Changing a minibinder for a Roadblock/LAMTOR2 domain protein

The target is a Roadblock/LAMTOR2 domain-containing protein from a Chloroflexota bacterium.

Target sequence: MPIQYRSDALTQCLKDLHRNAPNLRGSAVITNDGLVIAAFPPGWDGDIHDPSGGEHVAALAAVVATQAERTLKRLEQGAMERVLMEGEHGTIAVFPVTTDSGLAVLIEKDAKLGLTLHAAKQACIALRAILQKVR

Starting binder sequence: QEREKTLTKTFRFTYIAYDDDGNLKPVVYEVTIEIRRKDGEASVRLRLRSLDPVSPEDTFEALLFALEYFLDALLLQ

Backbone model:
Amino acid sequence: MPIQYRSDALTQCLKDLHRNAPNLRGSAVITNDGLVIAAFPPGWDGDIHDPSGGEHVAALAAVVATQAERTLKRLEQGAMERVLMEGEHGTIAVFPVTTDSGLAVLIEKDAKLGLTLHAAKQACIALRAILQKVR
Amino acid sequence: QEREKTLTKTFRFTYIAYDDDGNLKPVVYEVTIEIRRKDGEASVRLRLRSLDPVSPEDTFEALLFALEYFLDALLLQ
């Protein structure tokens, strides 16, 4: 799959996620280093003046997920399913997708986390399939 | 059914943050770290609260400090 078509497929998967979880403010597929591979809605990752913009969320998500995974390994607590970062302005959730990538989502304050987290976990299955395809 | 296990720690720390006027000030944070394990998988839940208004960027850096502190504190036991 060409790189551009893979990015479009990832973006479509994020669009479907937002349709199934309308309380999401934004979502991004990110590398372990915090680079945005795909994001939705359009423009969310490019708004450098929004402290909850996708570039900022991606950078934070990558570092926190790495530290959480290290913590879980040191405490022998099993594989990391997700990290939730709850603040006054909403929740950021990070899910591993492949060994080199993850899904970061920004969830509105007071959203129903159970349905939202379930939808995000289902999206990870589709994202993983796209990222693992060999051309 | 597998057994569910939860580890929770709450502690306070001081982090230097910017106030509304752009000056640096010490801010006391309270952090709760919850690790919930079920079915061979674990989730980490971080809840951070400051006693003063702070920027989202400063809050995120405080979360990173809290995770590192939590790991170090547990390993020293």

Every structure and every effect on binding described here is computed, not measured.

Mutant 1. Which way does glutamate in place of the binder's Leu75 shift affinity? Prediction: Upward; affinity likely rises sharply. On the binder's helix, Leu75 rests against target Arg74. Glutamate keeps that contact and adds a salt bridge to target Arg70, so an acid seems to suit this basic patch. This mutant becomes the baseline.

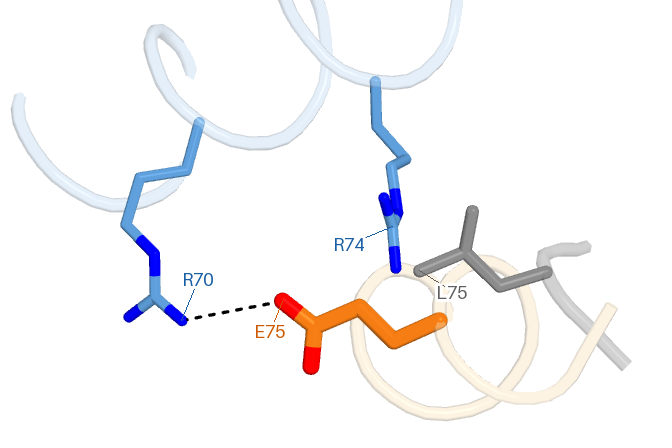
Glutamate (orange) in place of Leu75 (gray), with target Arg70 and Arg74 (blue). Each close-up shows one of several predicted models, with close polar atoms joined by dashes; a bond that most other predictions lack is treated as absent in the text.

Mutant 2. Valine in place of Ile35 and phenylalanine in place of Leu46: keep, cut or indifferent? Prediction: Cut; modelled binding worsens greatly. Valine, on the binder's second strand, retains contact with target Leu72 and Gln77. On the third strand, phenylalanine trades leucine's contact with target Met85 for Val64, Ala68 and Val83. The ring may crowd the interface, though this pair cannot separate the two effects.

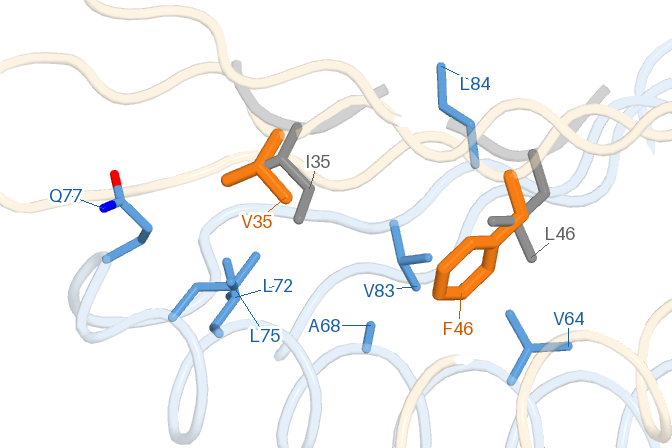
Phenylalanine in place of Leu46 and valine in place of Ile35, with target Val64, Leu72, Gln77 and Val83.

Mutant 3. Is serine in place of Phe60 harmful or helpful to the complex? Prediction: Very harmful. From the binder's helix, Phe60 reaches target Leu60, Met85 and Ile92. Small, polar serine reaches only the first, probably leaving a hydrophobic patch poorly covered.

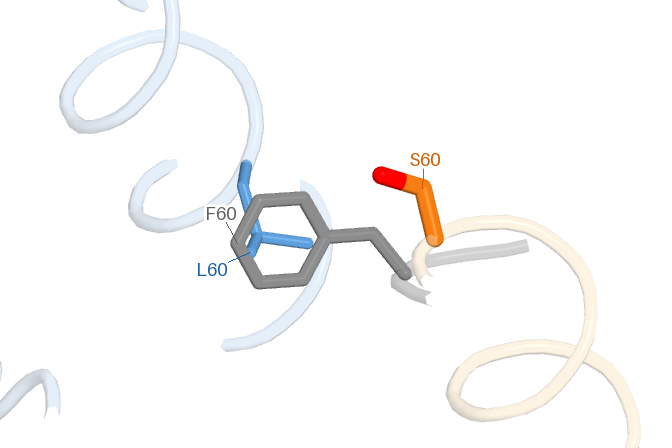
Serine in place of Phe60 near target Leu60, with the old binder laid onto the new pose.

Mutant 4. Does alanine in place of Leu63 raise, lower or preserve binding? Prediction: It likely lowers it. Both side chains touch target Met85 from the helix, but alanine's methyl group presumably buries less of it.

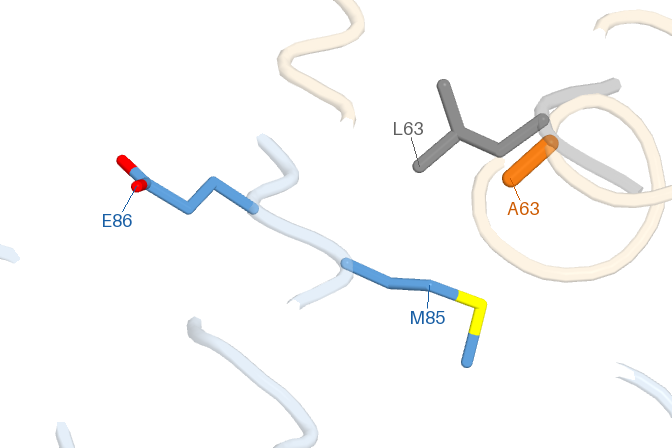
Alanine in place of Leu63, with target Met85 and Glu86.

Mutant 5. Do alanine in place of Val44 and histidine in place of Glu75 damage the interface? Prediction: Yes, binding likely suffers badly. No reliable model of the complex emerges, so only the old contacts offer clues. Val44, on the third strand, nestles among target Ala68, Leu72 and Val83, while Glu75 on the helix pairs with target Arg70. Lost bulk, lost charge or both could be responsible.

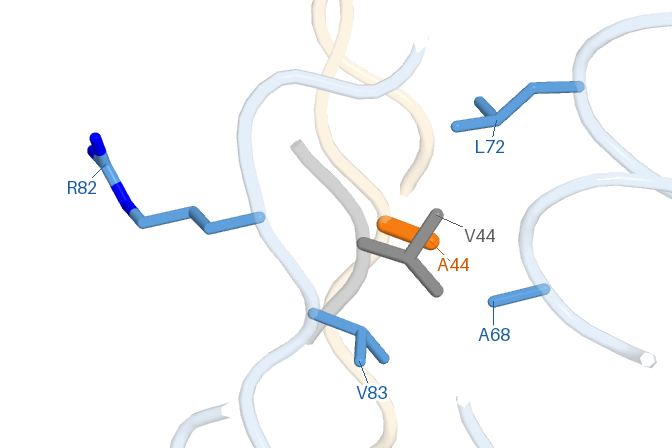
Alanine in place of Val44, with target Ala68, Leu72, Arg82 and Val83.

Mutant 6. Where does affinity go with glutamine in place of Ser43 and tryptophan in place of Leu71? Prediction: Downward; it likely drops steeply. On the third strand, glutamine hydrogen-bonds to target Arg82, which serine merely touches. On the helix, tryptophan exchanges contact with target Arg70 for Gln67 and Thr71. Nearby binder leucines lose contacts, hinting that the large ring disturbs its neighbours, but neither change is tested alone.

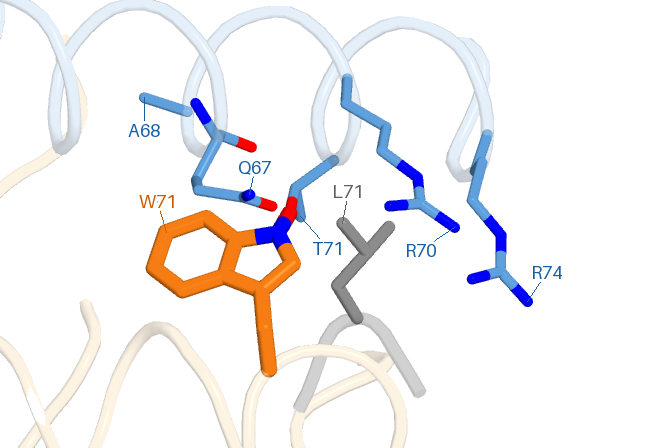
Tryptophan in place of Leu71, with target Gln67, Arg70, Thr71 and Arg74.

Mutant 7. What is the call on phenylalanine in place of Leu63: keep, cut or indifferent? Prediction: Cut; computed binding worsens. The ring reaches beyond target Met85 to Leu60 and Glu86, but the binder's Phe60 loses its own contact with that methionine. With alanine also faring worse, leucine looks like the best fit of the sizes tried.

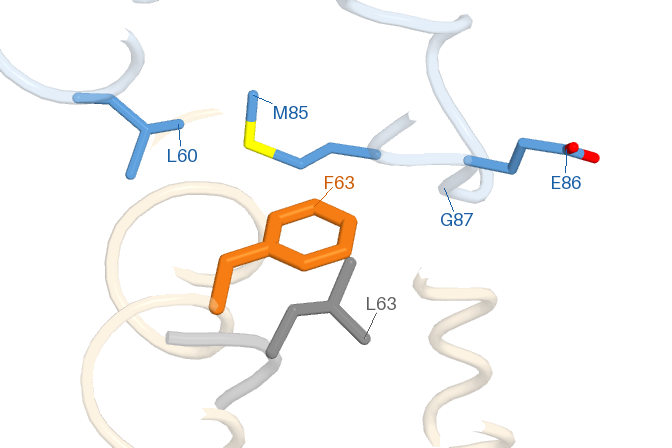
Phenylalanine in place of Leu63, with target Leu60, Met85 and Glu86.

Mutant 8. Do alanine in place of Glu41 and isoleucine in place of Leu71 help or harm the complex? Prediction: They harm it considerably. Glu41, on the third strand, lies against target Glu81, and Leu71 on the helix against target Arg70. Both replacements only graze the target. Any relief from separating like charges seems outweighed by looser packing.

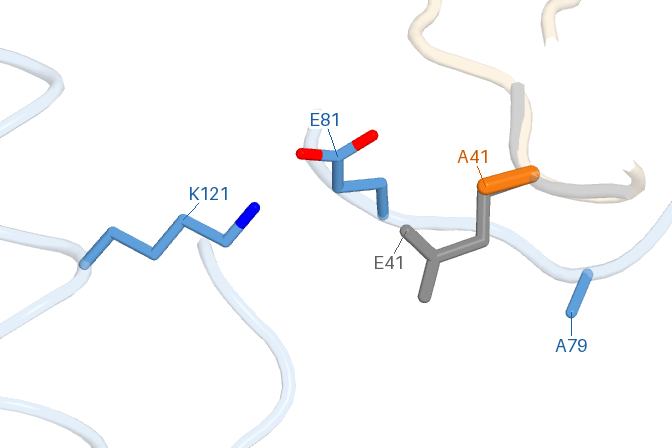
Alanine in place of Glu41, with target Ala79, Glu81 and Lys121.

Mutant 9. Is binding raised, lowered or preserved by proline in place of Arg47? Prediction: Likely lowered, and by a lot. Arg47 leans on target Glu86 from the third strand, and the mutant cannot be placed on the target with any certainty. Proline restricts the backbone and lacks an amide hydrogen, so it may distort the strand that pairs with the target's sheet.

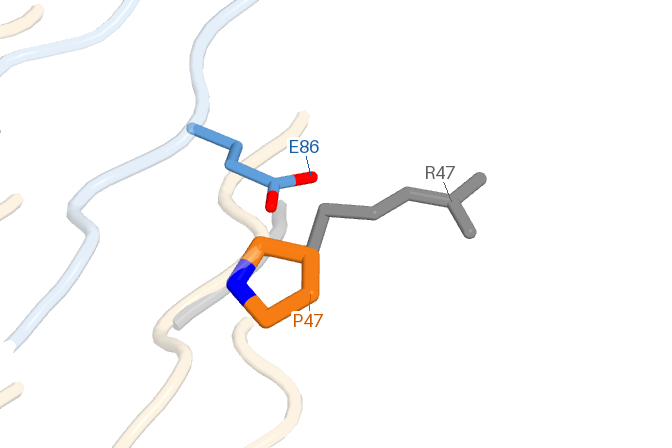
Proline in place of Arg47, with target Glu86.

Mutant 10. Is the interface damaged by glycine in place of Ala42 and valine in place of Asp58? Prediction: No, binding likely benefits. On the third strand, glycine gives up alanine's side-chain contacts but keeps backbone hydrogen bonds to target Ala79 and Glu81 and adds another to Gln77. Its flexibility may allow closer pairing. Position 58, on the helix, has no lasting target contact either way, though it could contribute indirectly. Both changes join Glu75 in the baseline.

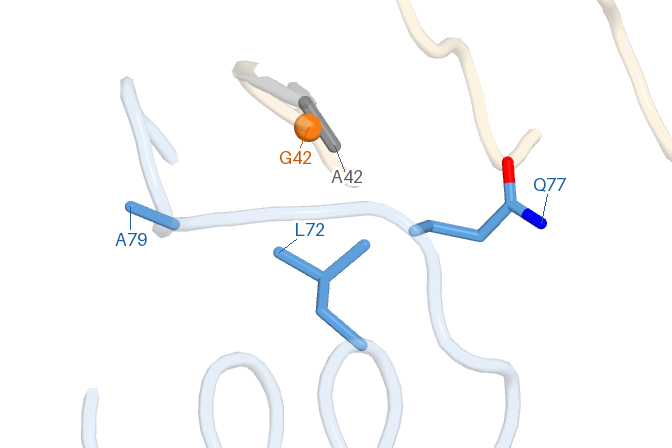
Glycine in place of Ala42, with target Leu72, Gln77 and Ala79.

Mutant 11. In which direction does tyrosine in place of Leu48 move affinity? Prediction: Downward; affinity likely drops. Leucine, on the third strand, only brushes target Glu86, whereas tyrosine makes a backbone hydrogen bond there and touches target Gly87. However, the binder's Val54 and Pro56 both let go of target His89, which may cost more than is gained.

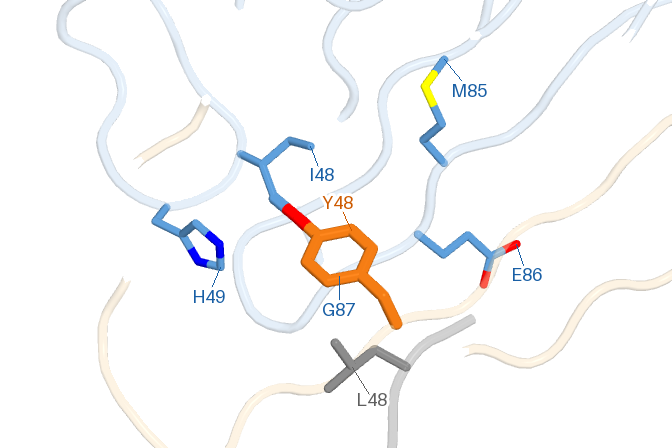
Tyrosine in place of Leu48, with target Met85, Glu86 and Gly87.

Mutant 12. Keep, cut or indifferent: valine in place of Leu64 with glycine in place of Glu68? Prediction: Indifferent; expected binding is about flat. Both sit on the helix. Valine keeps contact with target Val63 and Val64 and adds Leu60 and Met85, while glycine forfeits a hydrogen bond to target Gln67. The effects may cancel, or both may be small. The baseline stays.

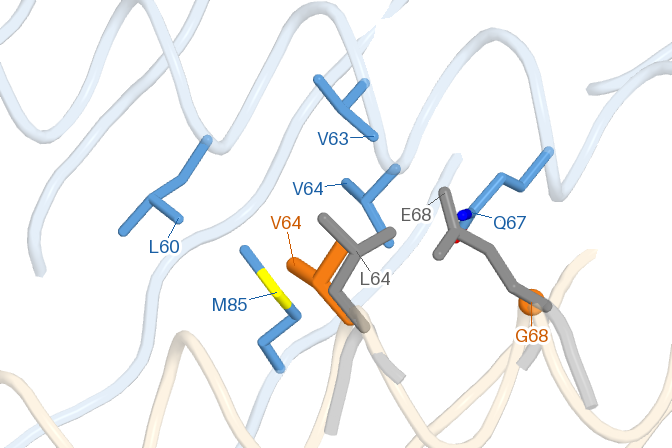
Valine in place of Leu64 and glycine in place of Glu68, with target Val63, Val64, Gln67 and Met85.

Mutant 13. On its own, is phenylalanine in place of Leu46 harmful or helpful? Prediction: Very harmful. Backbone bonds to target Leu84 and Glu86 survive, and the ring adds contacts with target Val64 and Val83. Yet the binder's Ile35, Leu67 and Glu68 all lose interactions, suggesting that the extra bulk pushes the surrounding surfaces apart.

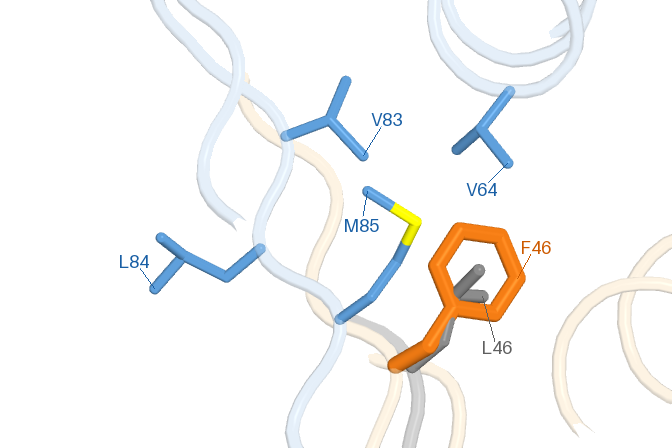
Phenylalanine in place of Leu46, with target Val64, Val83, Leu84 and Met85.

Mutant 14. Does combining phenylalanine in place of Leu46 with tyrosine in place of Leu48 raise, lower or preserve binding? Prediction: It likely lowers it. Phenylalanine again reaches target Val64 and Val83, and tyrosine lies along target Met85 to Gly87, while binder Val54 loses its bond to target His89. The contacts do not clearly explain why the setback is milder than with phenylalanine alone.

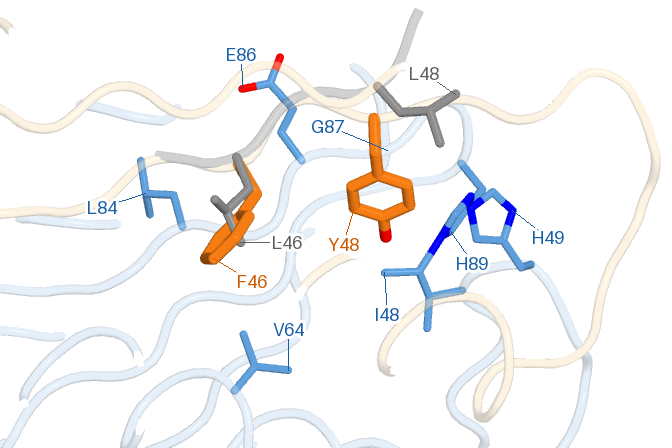
Phenylalanine in place of Leu46 and tyrosine in place of Leu48, with target Val64, Glu86, Gly87 and His89.

Mutant 15. Would isoleucine in place of Thr6, with phenylalanine in place of Leu46, damage the interface? Prediction: Yes, binding likely suffers heavily. On the first strand, isoleucine reaches target Gln77 where threonine has no stable contact, but binder Ile35 loses its hold on target Leu75 and Gln77. Phenylalanine sits much as it does alone and is the likelier cause.

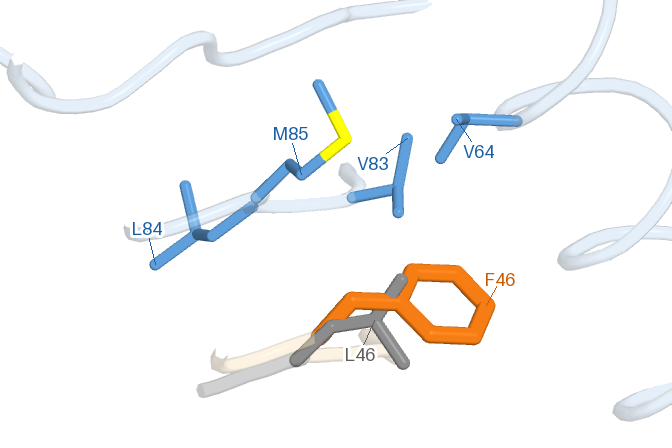
Phenylalanine in place of Leu46, beside target Val64, Val83 and Met85.

Mutant 16. How does affinity shift with glutamine in place of Phe60 and isoleucine in place of Leu67? Prediction: Downward; it likely falls a long way. Glutamine only skims the target, abandoning its Met85 and Ile92 as serine does. Further along the helix, isoleucine meets target Val64 instead of Gln67, Ala68 and Thr71. Losing the ring could be enough, though both changes may matter.

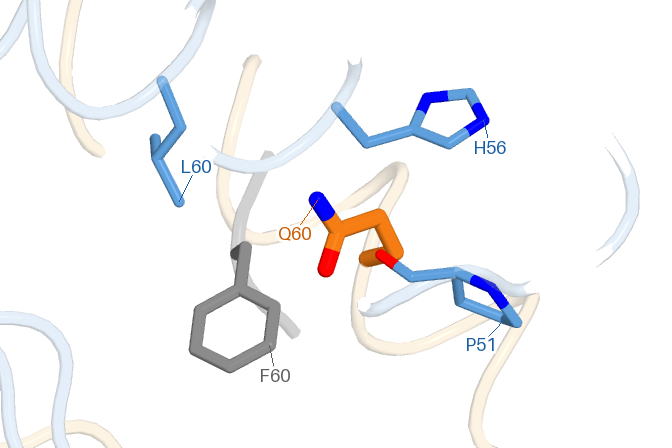
Glutamine in place of Phe60 near target Pro51, His56 and Leu60, with the old binder laid onto the new pose.

Mutant 17. Isoleucine in place of Thr6 and phenylalanine in place of Leu67: keep, cut or indifferent? Prediction: Indifferent; modelled binding hardly moves. Phenylalanine retains leucine's contacts and adds target Val64, while Ile6 meets target Gln77 as binder Ile35 leaves it. Position 67 appears to have room for a ring, but neither change is carried forward.

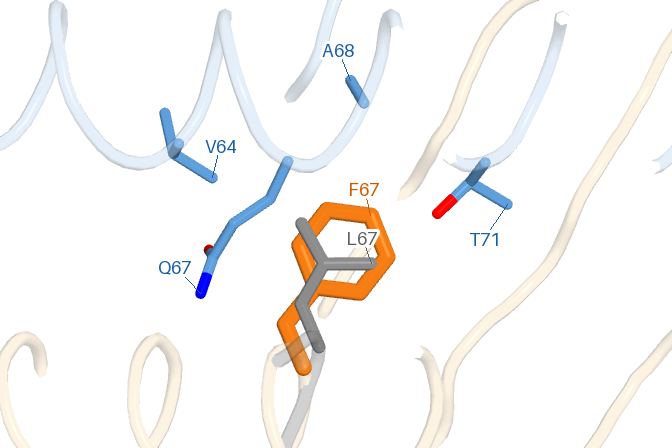
Phenylalanine in place of Leu67, with target Val64, Gln67, Ala68 and Thr71.

Mutant 18. Are lysine in place of Glu41 and tyrosine in place of Leu48 helpful or harmful together? Prediction: Harmful. Lysine removes the like-charge pairing with target Glu81 but sacrifices the baseline's salt bridge to target Lys121. Tyrosine hydrogen-bonds to target His89, yet binder Val54 and Pro56 again lose that residue. Tyrosine alone brings a similar setback, so lysine's part is uncertain.

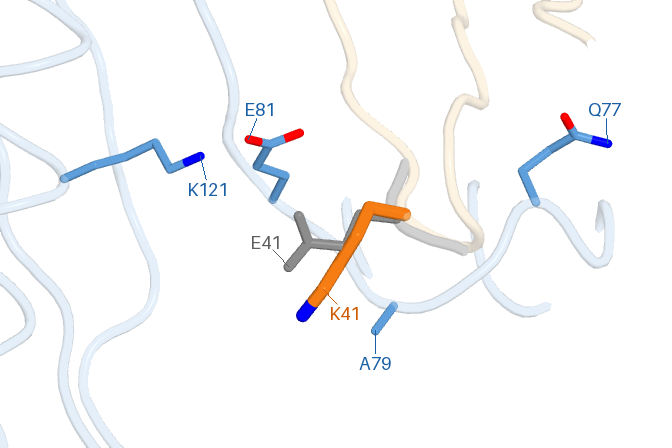
Lysine in place of Glu41, with target Gln77, Glu81 and Lys121.

The best design overall is mutant 10, with glycine in place of Ala42, valine in place of Asp58 and glutamate in place of Leu75. Its interface is modelled with confidence, and it is predicted to bind far better than the starting binder.

Final sequence: QEREKTLTKTFRFTYIAYDDDGNLKPVVYEVTIEIRRKDGEGSVRLRLRSLDPVSPEVTFEALLFALEYFLDALELQ

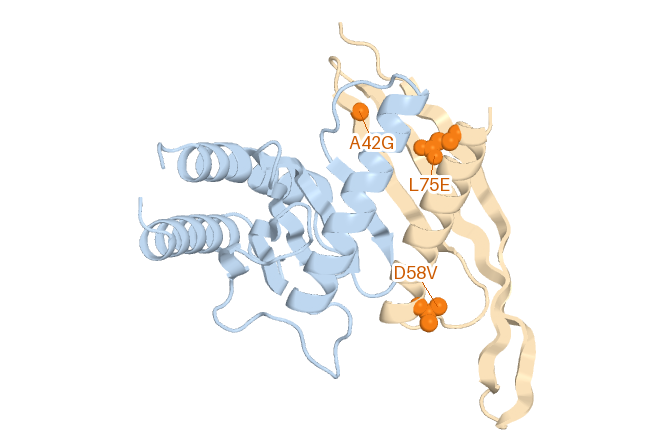
The final complex, with the target in pale blue, the binder in pale orange and side chains that differ from the start as orange spheres.

The predictions favor a binder that extends the target's sheet and lays a helix alongside. Binder positions 42, 44 and 46 supply backbone hydrogen bonds to the target between Gln77 and Glu86. The favored strand has glycine at 42 (tested only together with Val58), a compact hydrophobic valine at 44 and leucine at 46.

On the binder's helix, they favor a large hydrophobic ring at 60 against target Leu60, Met85 and Ile92, and a medium-sized leucine at 63. Hydrophobic residues at 64, 67 and 71 continue that face, with some apparent latitude at 64 and 67. The clearest gain comes from an acid at 75, facing target Arg70 and Arg74.

They disfavor phenylalanine at binder position 46, proline at 47, tyrosine at 48, polar residues at 60 and a much smaller or larger side chain at 63. Paired changes also suggest caution in replacing the binder's Glu41, Val44 or Leu71. Against this target, a bigger side chain often gains contacts of its own while its neighbours lose theirs, and predicted binding is no better for it.